# Fitting a minibinder to an Aeromonas LprI-like domain

A tyrosine sits on a helix of the lysozyme inhibitor LprI-like N-terminal domain-containing protein from Aeromonas, just beyond a cluster of charged side chains. It offers a binder both an aromatic ring to lean against and a hydroxyl for hydrogen bonding, and it belonged to the site covered by a 93-residue helical minibinder.

Target sequence: MKRLSFALFFISLSVFSNTDRNCDISAPSTNLAACYESKSKQADAELNKTYNNLKSTLLSSGYDKQSKEKYWSQLVQSQRYWIKLRDAQCYARGAFFEDSSIAQLIEIKKCLMNITKERVFFLNNEIQFIHDLP

Starting binder: SENKEIAKELIKAIEELLEKLAKDKPKKAEEYQNKVDQVKSLNEEGNDMVLAYLESILDQIEDYAEEEGAEQELIDEARRLLDIVRQVLEENQ

A script chose the mutations, and each trial was compared with the working design, the best variant up to that point. The structures and binding outcomes are all predictions, with no experimental measurements behind them.

In the starting model, the binder's second helix reached that tyrosine, Tyr91, along with the target's Lys41 and Lys109. The following loop met target Asn48, and the third helix lay across target Asp44, Tyr51 and the stretch from Arg80 to Asp87.

## The face of the third helix

The first trial, p.Ser56Tyr, replaced a binder serine that hydrogen-bonded to the target's Asp87. The variant was predicted to bind far more weakly than the working design, so serine stayed. No reliable bound arrangement emerged. The ring may have been too bulky for a spot where a short polar side chain fitted.

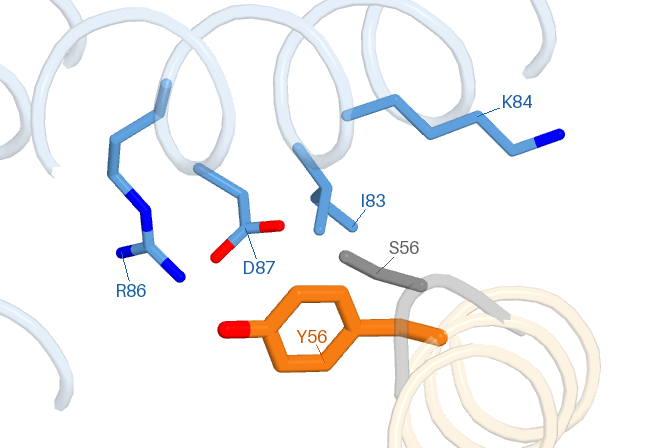
The p.Ser56Tyr mutation near target Ile83, Lys84, Arg86 and Asp87, with the old side chain in gray, the new one in orange and target residues in blue. Here and below, any dashes link polar atoms that lie close in one sampled model; a bond that most other predictions lack is treated as absent in the text.

At the start of the same helix, p.Met49Gln changed a methionine that rested against target Tyr51. Predicted affinity fell steeply, and the mutation was dropped. This variant could not be placed on the target with confidence either. Glutamine is about as long as methionine, which suggests that the trouble was its polar amide in a place suited to a greasy side chain.

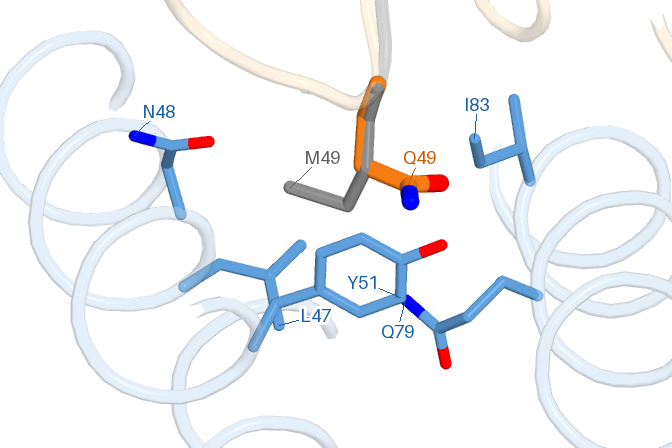
The p.Met49Gln variant laid onto the earlier design's pose, with target Leu47, Asn48, Tyr51, Gln79 and Ile83.

## Along the second helix

The p.Lys27Thr mutation shortened a binder lysine that only grazed Ser100, in a target loop. The computed affinity exceeded that of the working design, and Thr27 was carried forward. Threonine touched Ser100 just as lightly, while the binder's distant Gln93 gained a hydrogen bond to target Ser73. The local contacts did not explain the improvement.

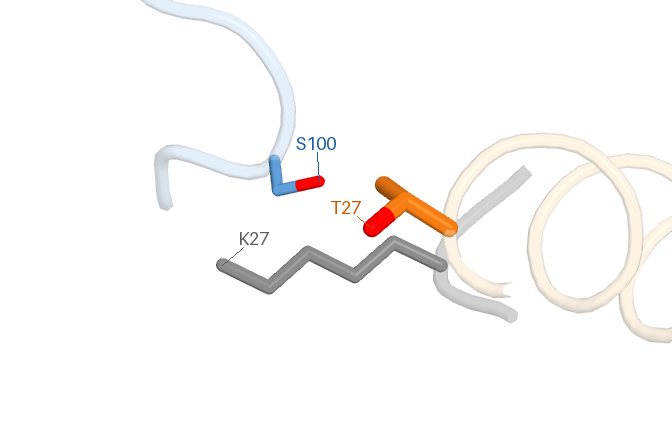
The p.Lys27Thr mutation beside target Ser100.

Next, p.Ser41Ile replaced a binder serine that had hydrogen-bonded to target Lys41 in the starting model but now only brushed it. The variant was expected to bind much more weakly than the working design and was set aside. Isoleucine found no steady partner, and hydrogen bonds from binder Gln60 to target Asp87 and from binder Gln93 to target Ser73 disappeared. A branched hydrophobic group may have been a poor match for this polar surface.

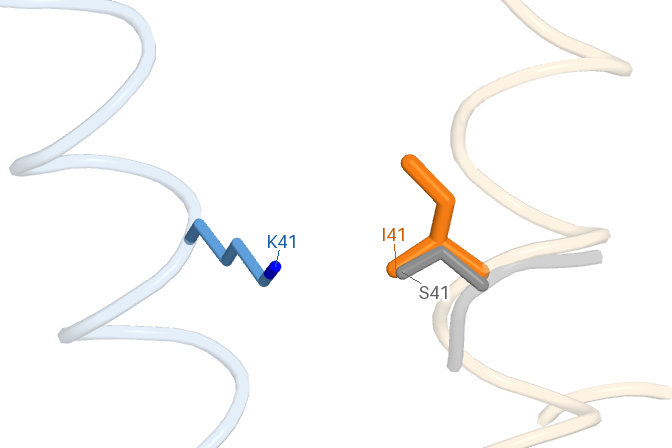
The p.Ser41Ile mutation beside target Lys41.

With p.Glu31Phe, an aromatic ring replaced a binder glutamate that scarcely reached target Tyr91. Predicted affinity went up, and Phe31 was kept. It settled against the target's Gln104 and Ile108 and made a backbone hydrogen bond to Ser100. Nearby, binder Thr27 and Glu30 also engaged Ser100, and binder Lys28 formed a salt bridge with target Asp99.

The ring probably helped by covering nonpolar surface that a carboxylate suited poorly. The binder's Gln60 and Gln93 hydrogen bonds vanished here too, so their loss alone was unlikely to explain the preceding trial.

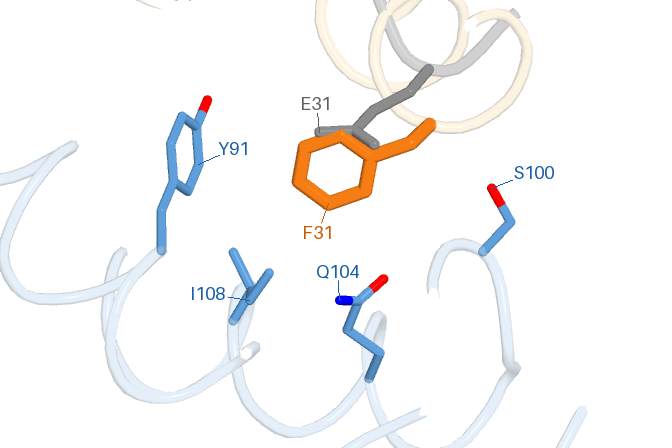
The p.Glu31Phe mutation among target Tyr91, Ser100, Gln104 and Ile108.

One turn along, p.Lys35Arg exchanged a binder lysine lying against target Tyr91 for another positive residue. The modelled affinity surpassed that of the working design, and Arg35 was adopted. Arginine still lay against Tyr91, but also hydrogen-bonded to it and formed a salt bridge with target Asp87. Its flat guanidinium group, rich in hydrogen-bond donors, plausibly let it serve the ring and the acid at once.

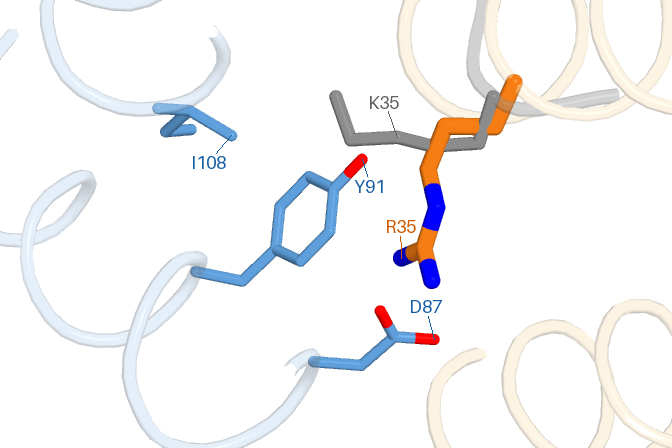
The p.Lys35Arg mutation with target Asp87, Tyr91 and Ile108.

## The patch around the target's Asn48

The p.Met49Gly mutation removed a binder side chain that by then nestled against target Leu47, Asn48 and Ile83. The variant was predicted to bind far less tightly than the working design, which kept its methionine. Glycine made only glancing contact with Asn48, although binder Tyr53 gained packing against target Asp44. Lost hydrophobic contact was the likely cost, and glycine may also have loosened the helix.

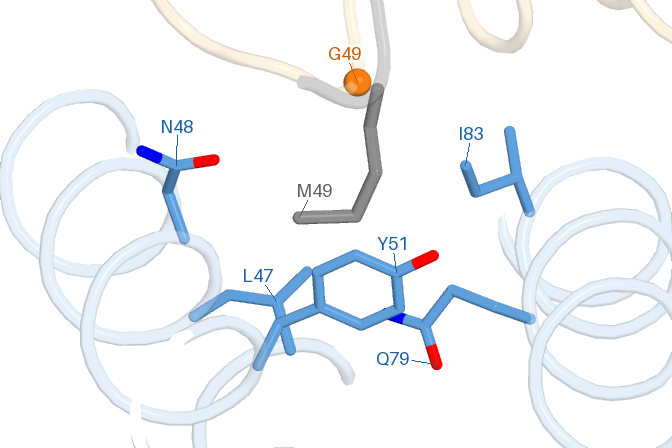
The p.Met49Gly mutation with target Leu47, Asn48, Tyr51, Gln79 and Ile83.

In the adjoining binder loop, p.Gly46Asn added a side chain where glycine had skimmed target Asn48. Predicted affinity stayed about the same, and the mutation was not retained. Asparagine made no lasting contact, and the binder shifted: its Lys28 gained a hydrogen bond to target Gln104, while its Gln38 lost one to target Lys109. Such gains and losses may have roughly cancelled.

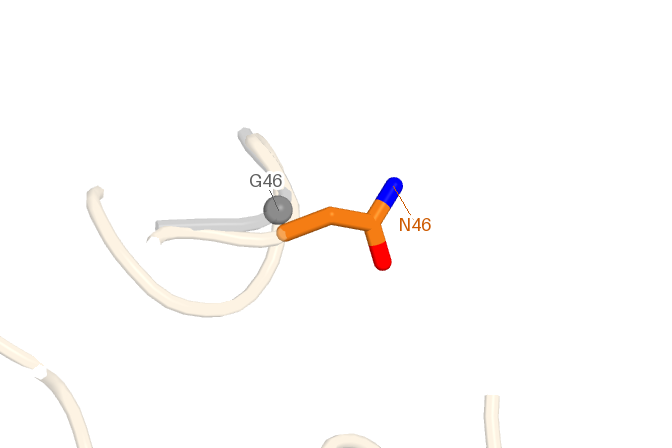
The p.Gly46Asn mutation, with the old binder laid onto the new pose and no target residue close enough to draw.

## Across from the target's Arg80, Ile83 and Lys84

The binder's Glu55 formed salt bridges with target Arg80 and Lys84, and p.Glu55Trp put a large neutral ring in its place. The computed affinity trailed that of the working design by a wide margin, so glutamate remained. Tryptophan leaned on Lys84, but the binder moved and its Arg35 lost its hold on target Tyr91. Packing apparently could not make up for a negative charge facing these basic residues.

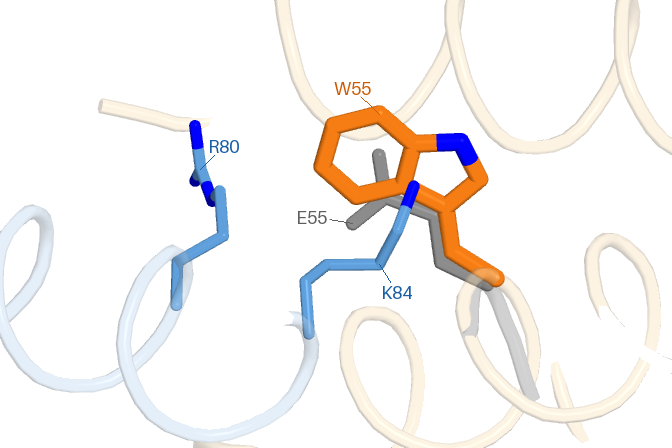
The p.Glu55Trp mutation opposite target Arg80 and Lys84.

The p.Glu55Leu mutation gave the same salt-bridging position a smaller hydrophobic residue. This variant was also expected to bind far more weakly than the working design and was discarded. It yielded no trustworthy pose. Since leucine is modest in size and comfortable in helices, the missing charge seemed a likelier cause than bulk.

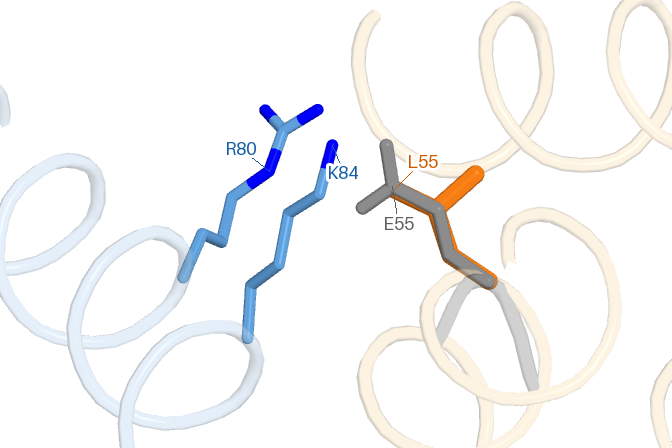
The p.Glu55Leu mutation opposite target Arg80 and Lys84.

With p.Met49Ser, a small polar residue replaced the binder methionine that touched target Leu47, Asn48 and Ile83. Predicted affinity dropped sharply, and the working design was unchanged. Serine only just reached target Gln79 and Ile83. Together with the glutamine and glycine results, this suggested that the position needed both volume and nonpolar character.

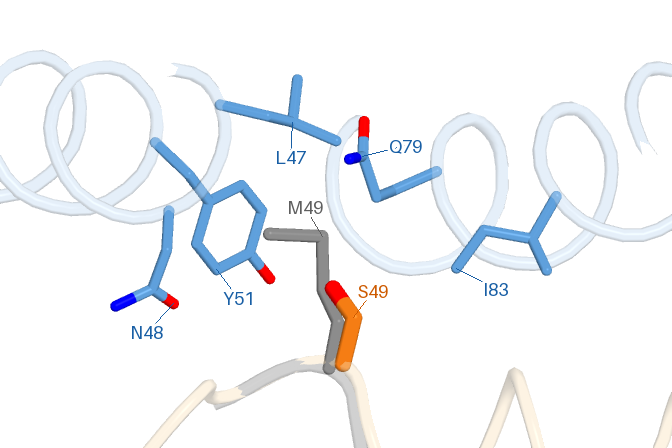
The p.Met49Ser mutation with target Leu47, Asn48, Tyr51, Gln79 and Ile83.

## Polar contacts of the second helix

The p.Arg35Val mutation replaced the binder arginine that linked target Asp87 and Tyr91. The modelled affinity fell short of the working design's, and arginine stayed. Valine made no salt bridge and hardly touched Tyr91, though binder Met49 regained contact with target Tyr51. The result supported the idea that reach and positive charge mattered here.

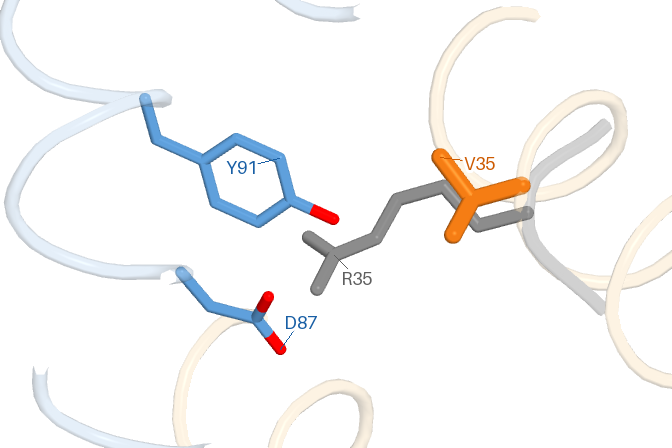
The p.Arg35Val mutation beside target Asp87 and Tyr91.

Then p.Thr27Tyr enlarged a binder residue that sat against target Asp99 and made a backbone hydrogen bond to Ser100. The variant was predicted to bind about on par with the working design, so Thr27 remained. Tyrosine lightly touched target Ser100 and Leu105 in a shifted pose. Binder Lys25 gained a salt bridge to Asp99, while binder Arg35, Gln38 and Asn47 gave up contacts, perhaps an even trade.

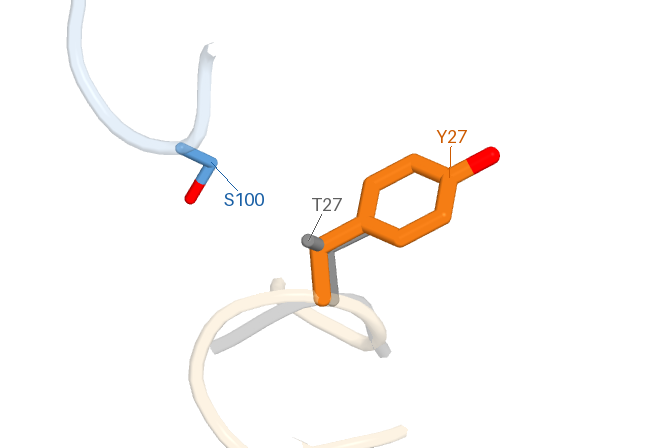
The p.Thr27Tyr mutation near target Ser100, with the old binder laid onto the new pose.

The p.Gln38Arg mutation placed a positive charge where the binder's glutamine had hydrogen-bonded to target Lys109. Predicted affinity rose, and Arg38 joined the working design. It formed salt bridges with the target's Glu37 and Asp44, hydrogen-bonded to Ser40, and lay along Ser40 and Lys41. Pairing with those acids probably outweighed both the nearby positive charge of Lys109 and the loss of binder Arg35's hydrogen bond to target Tyr91.

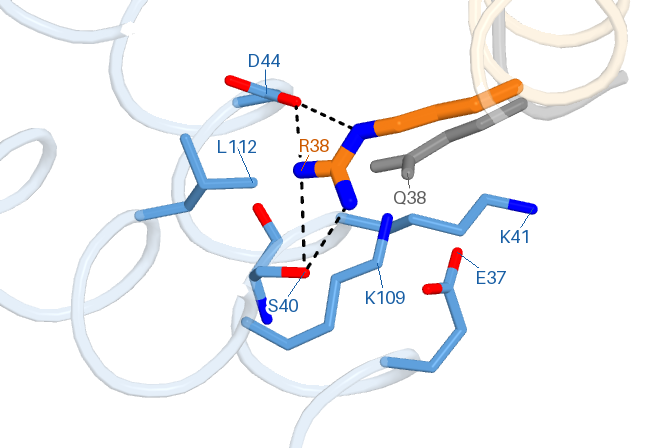
The p.Gln38Arg mutation among target Glu37, Ser40, Lys41, Asp44, Lys109 and Leu112.

## Where the third and fourth helices meet the target

In the updated model, binder Glu55 held a salt bridge with target Arg80, and p.Glu55Tyr swapped its carboxylate for a phenol. The computed affinity lagged far behind that of the working design, and the mutation was rejected. No dependable pose was available to inspect, but a polar hydroxyl seemed to be no substitute for the charge.

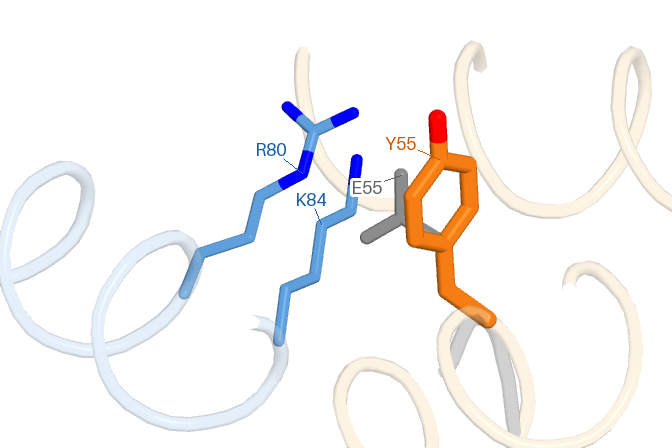
The p.Glu55Tyr variant laid onto the earlier design's pose, with target Arg80 and Lys84.

On the binder's fourth helix, p.Arg86Leu removed a positive charge that sat close to the target's likewise positive Arg80 and Lys84. The variant was expected to bind about as well as the working design and was not taken forward. Leucine merely grazed Arg80, and binder Arg38 lost its packing against target Lys41. Any repulsion may have been mild to begin with, since flexible charged side chains can turn toward water.

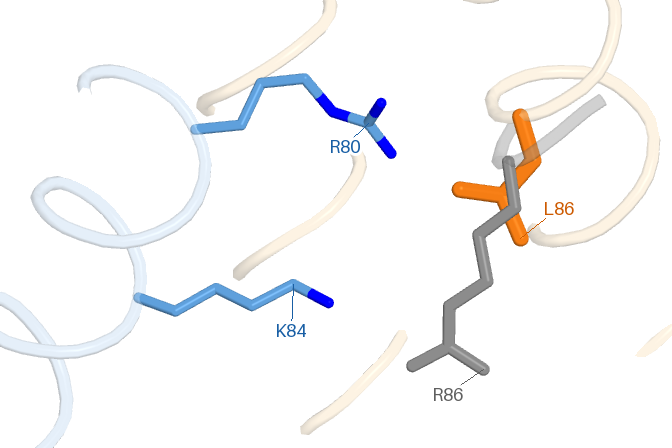
The binder's p.Arg86Leu mutation near target Arg80 and Lys84.

The p.Met49Leu mutation put a branched hydrophobic residue where the binder's methionine now contacted target Leu47, Asn48, Tyr51, Gln79 and Ile83. Predicted affinity went up, and Leu49 was kept. Leucine fitted against Tyr51 and Gln79, and the pose shifted. Binder Lys25 gained a salt bridge with target Asp99 and binder Lys28 a hydrogen bond to target Gln104, while binder Phe31 let go of target Ser100 and Gln104. Leucine preserved nonpolar bulk with less flexibility, which may have helped, although the benefit could also have come from the wider rearrangement.

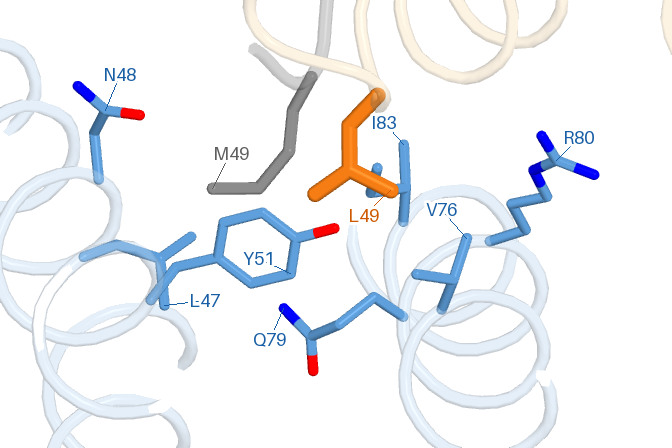
The p.Met49Leu mutation among target Leu47, Asn48, Tyr51, Val76, Gln79, Arg80 and Ile83.

## The interface as a whole

The best design of the series combined p.Lys27Thr, p.Glu31Phe, p.Lys35Arg, p.Gln38Arg and p.Met49Leu. It was predicted to bind far better than the starting binder, and its interface was modelled with confidence.

Final binder: SENKEIAKELIKAIEELLEKLAKDKPTKAEFYQNRVDRVKSLNEEGNDLVLAYLESILDQIEDYAEEEGAEQELIDEARRLLDIVRQVLEENQ

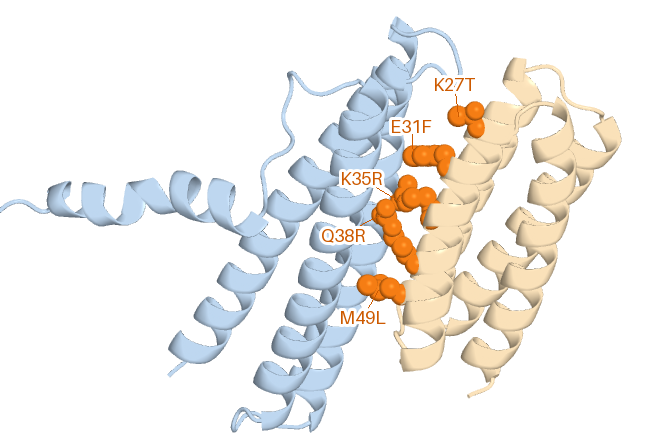
The whole final complex, with the target in pale blue, the binder in pale orange and side chains that differ from the start as orange spheres.

On the binder's second helix, the predictions favored an aromatic residue at position 31, which ended up against the target's Tyr91, Leu105, Ile108, Lys109 and Leu112. They also favored long, positive side chains facing the target's acids: arginine at 35 for Asp87 and neighboring Tyr91, and arginine at 38 for Glu37 and Asp44. Binder position 27 was more permissive, with threonine preferred to lysine and tyrosine about level with threonine.

On the third helix, they favored a medium-sized hydrophobic residue at 49, preferably leucine, against target Tyr51. Glutamate suited position 55, opposite target Arg80 and Lys84, and serine suited 56, beside target Asp87. The predictions argued against small or polar residues at binder position 49, neutral hydrophobic or aromatic ones at 55, valine at 35, and the bulkier replacements tried for the serines at 41 and 56.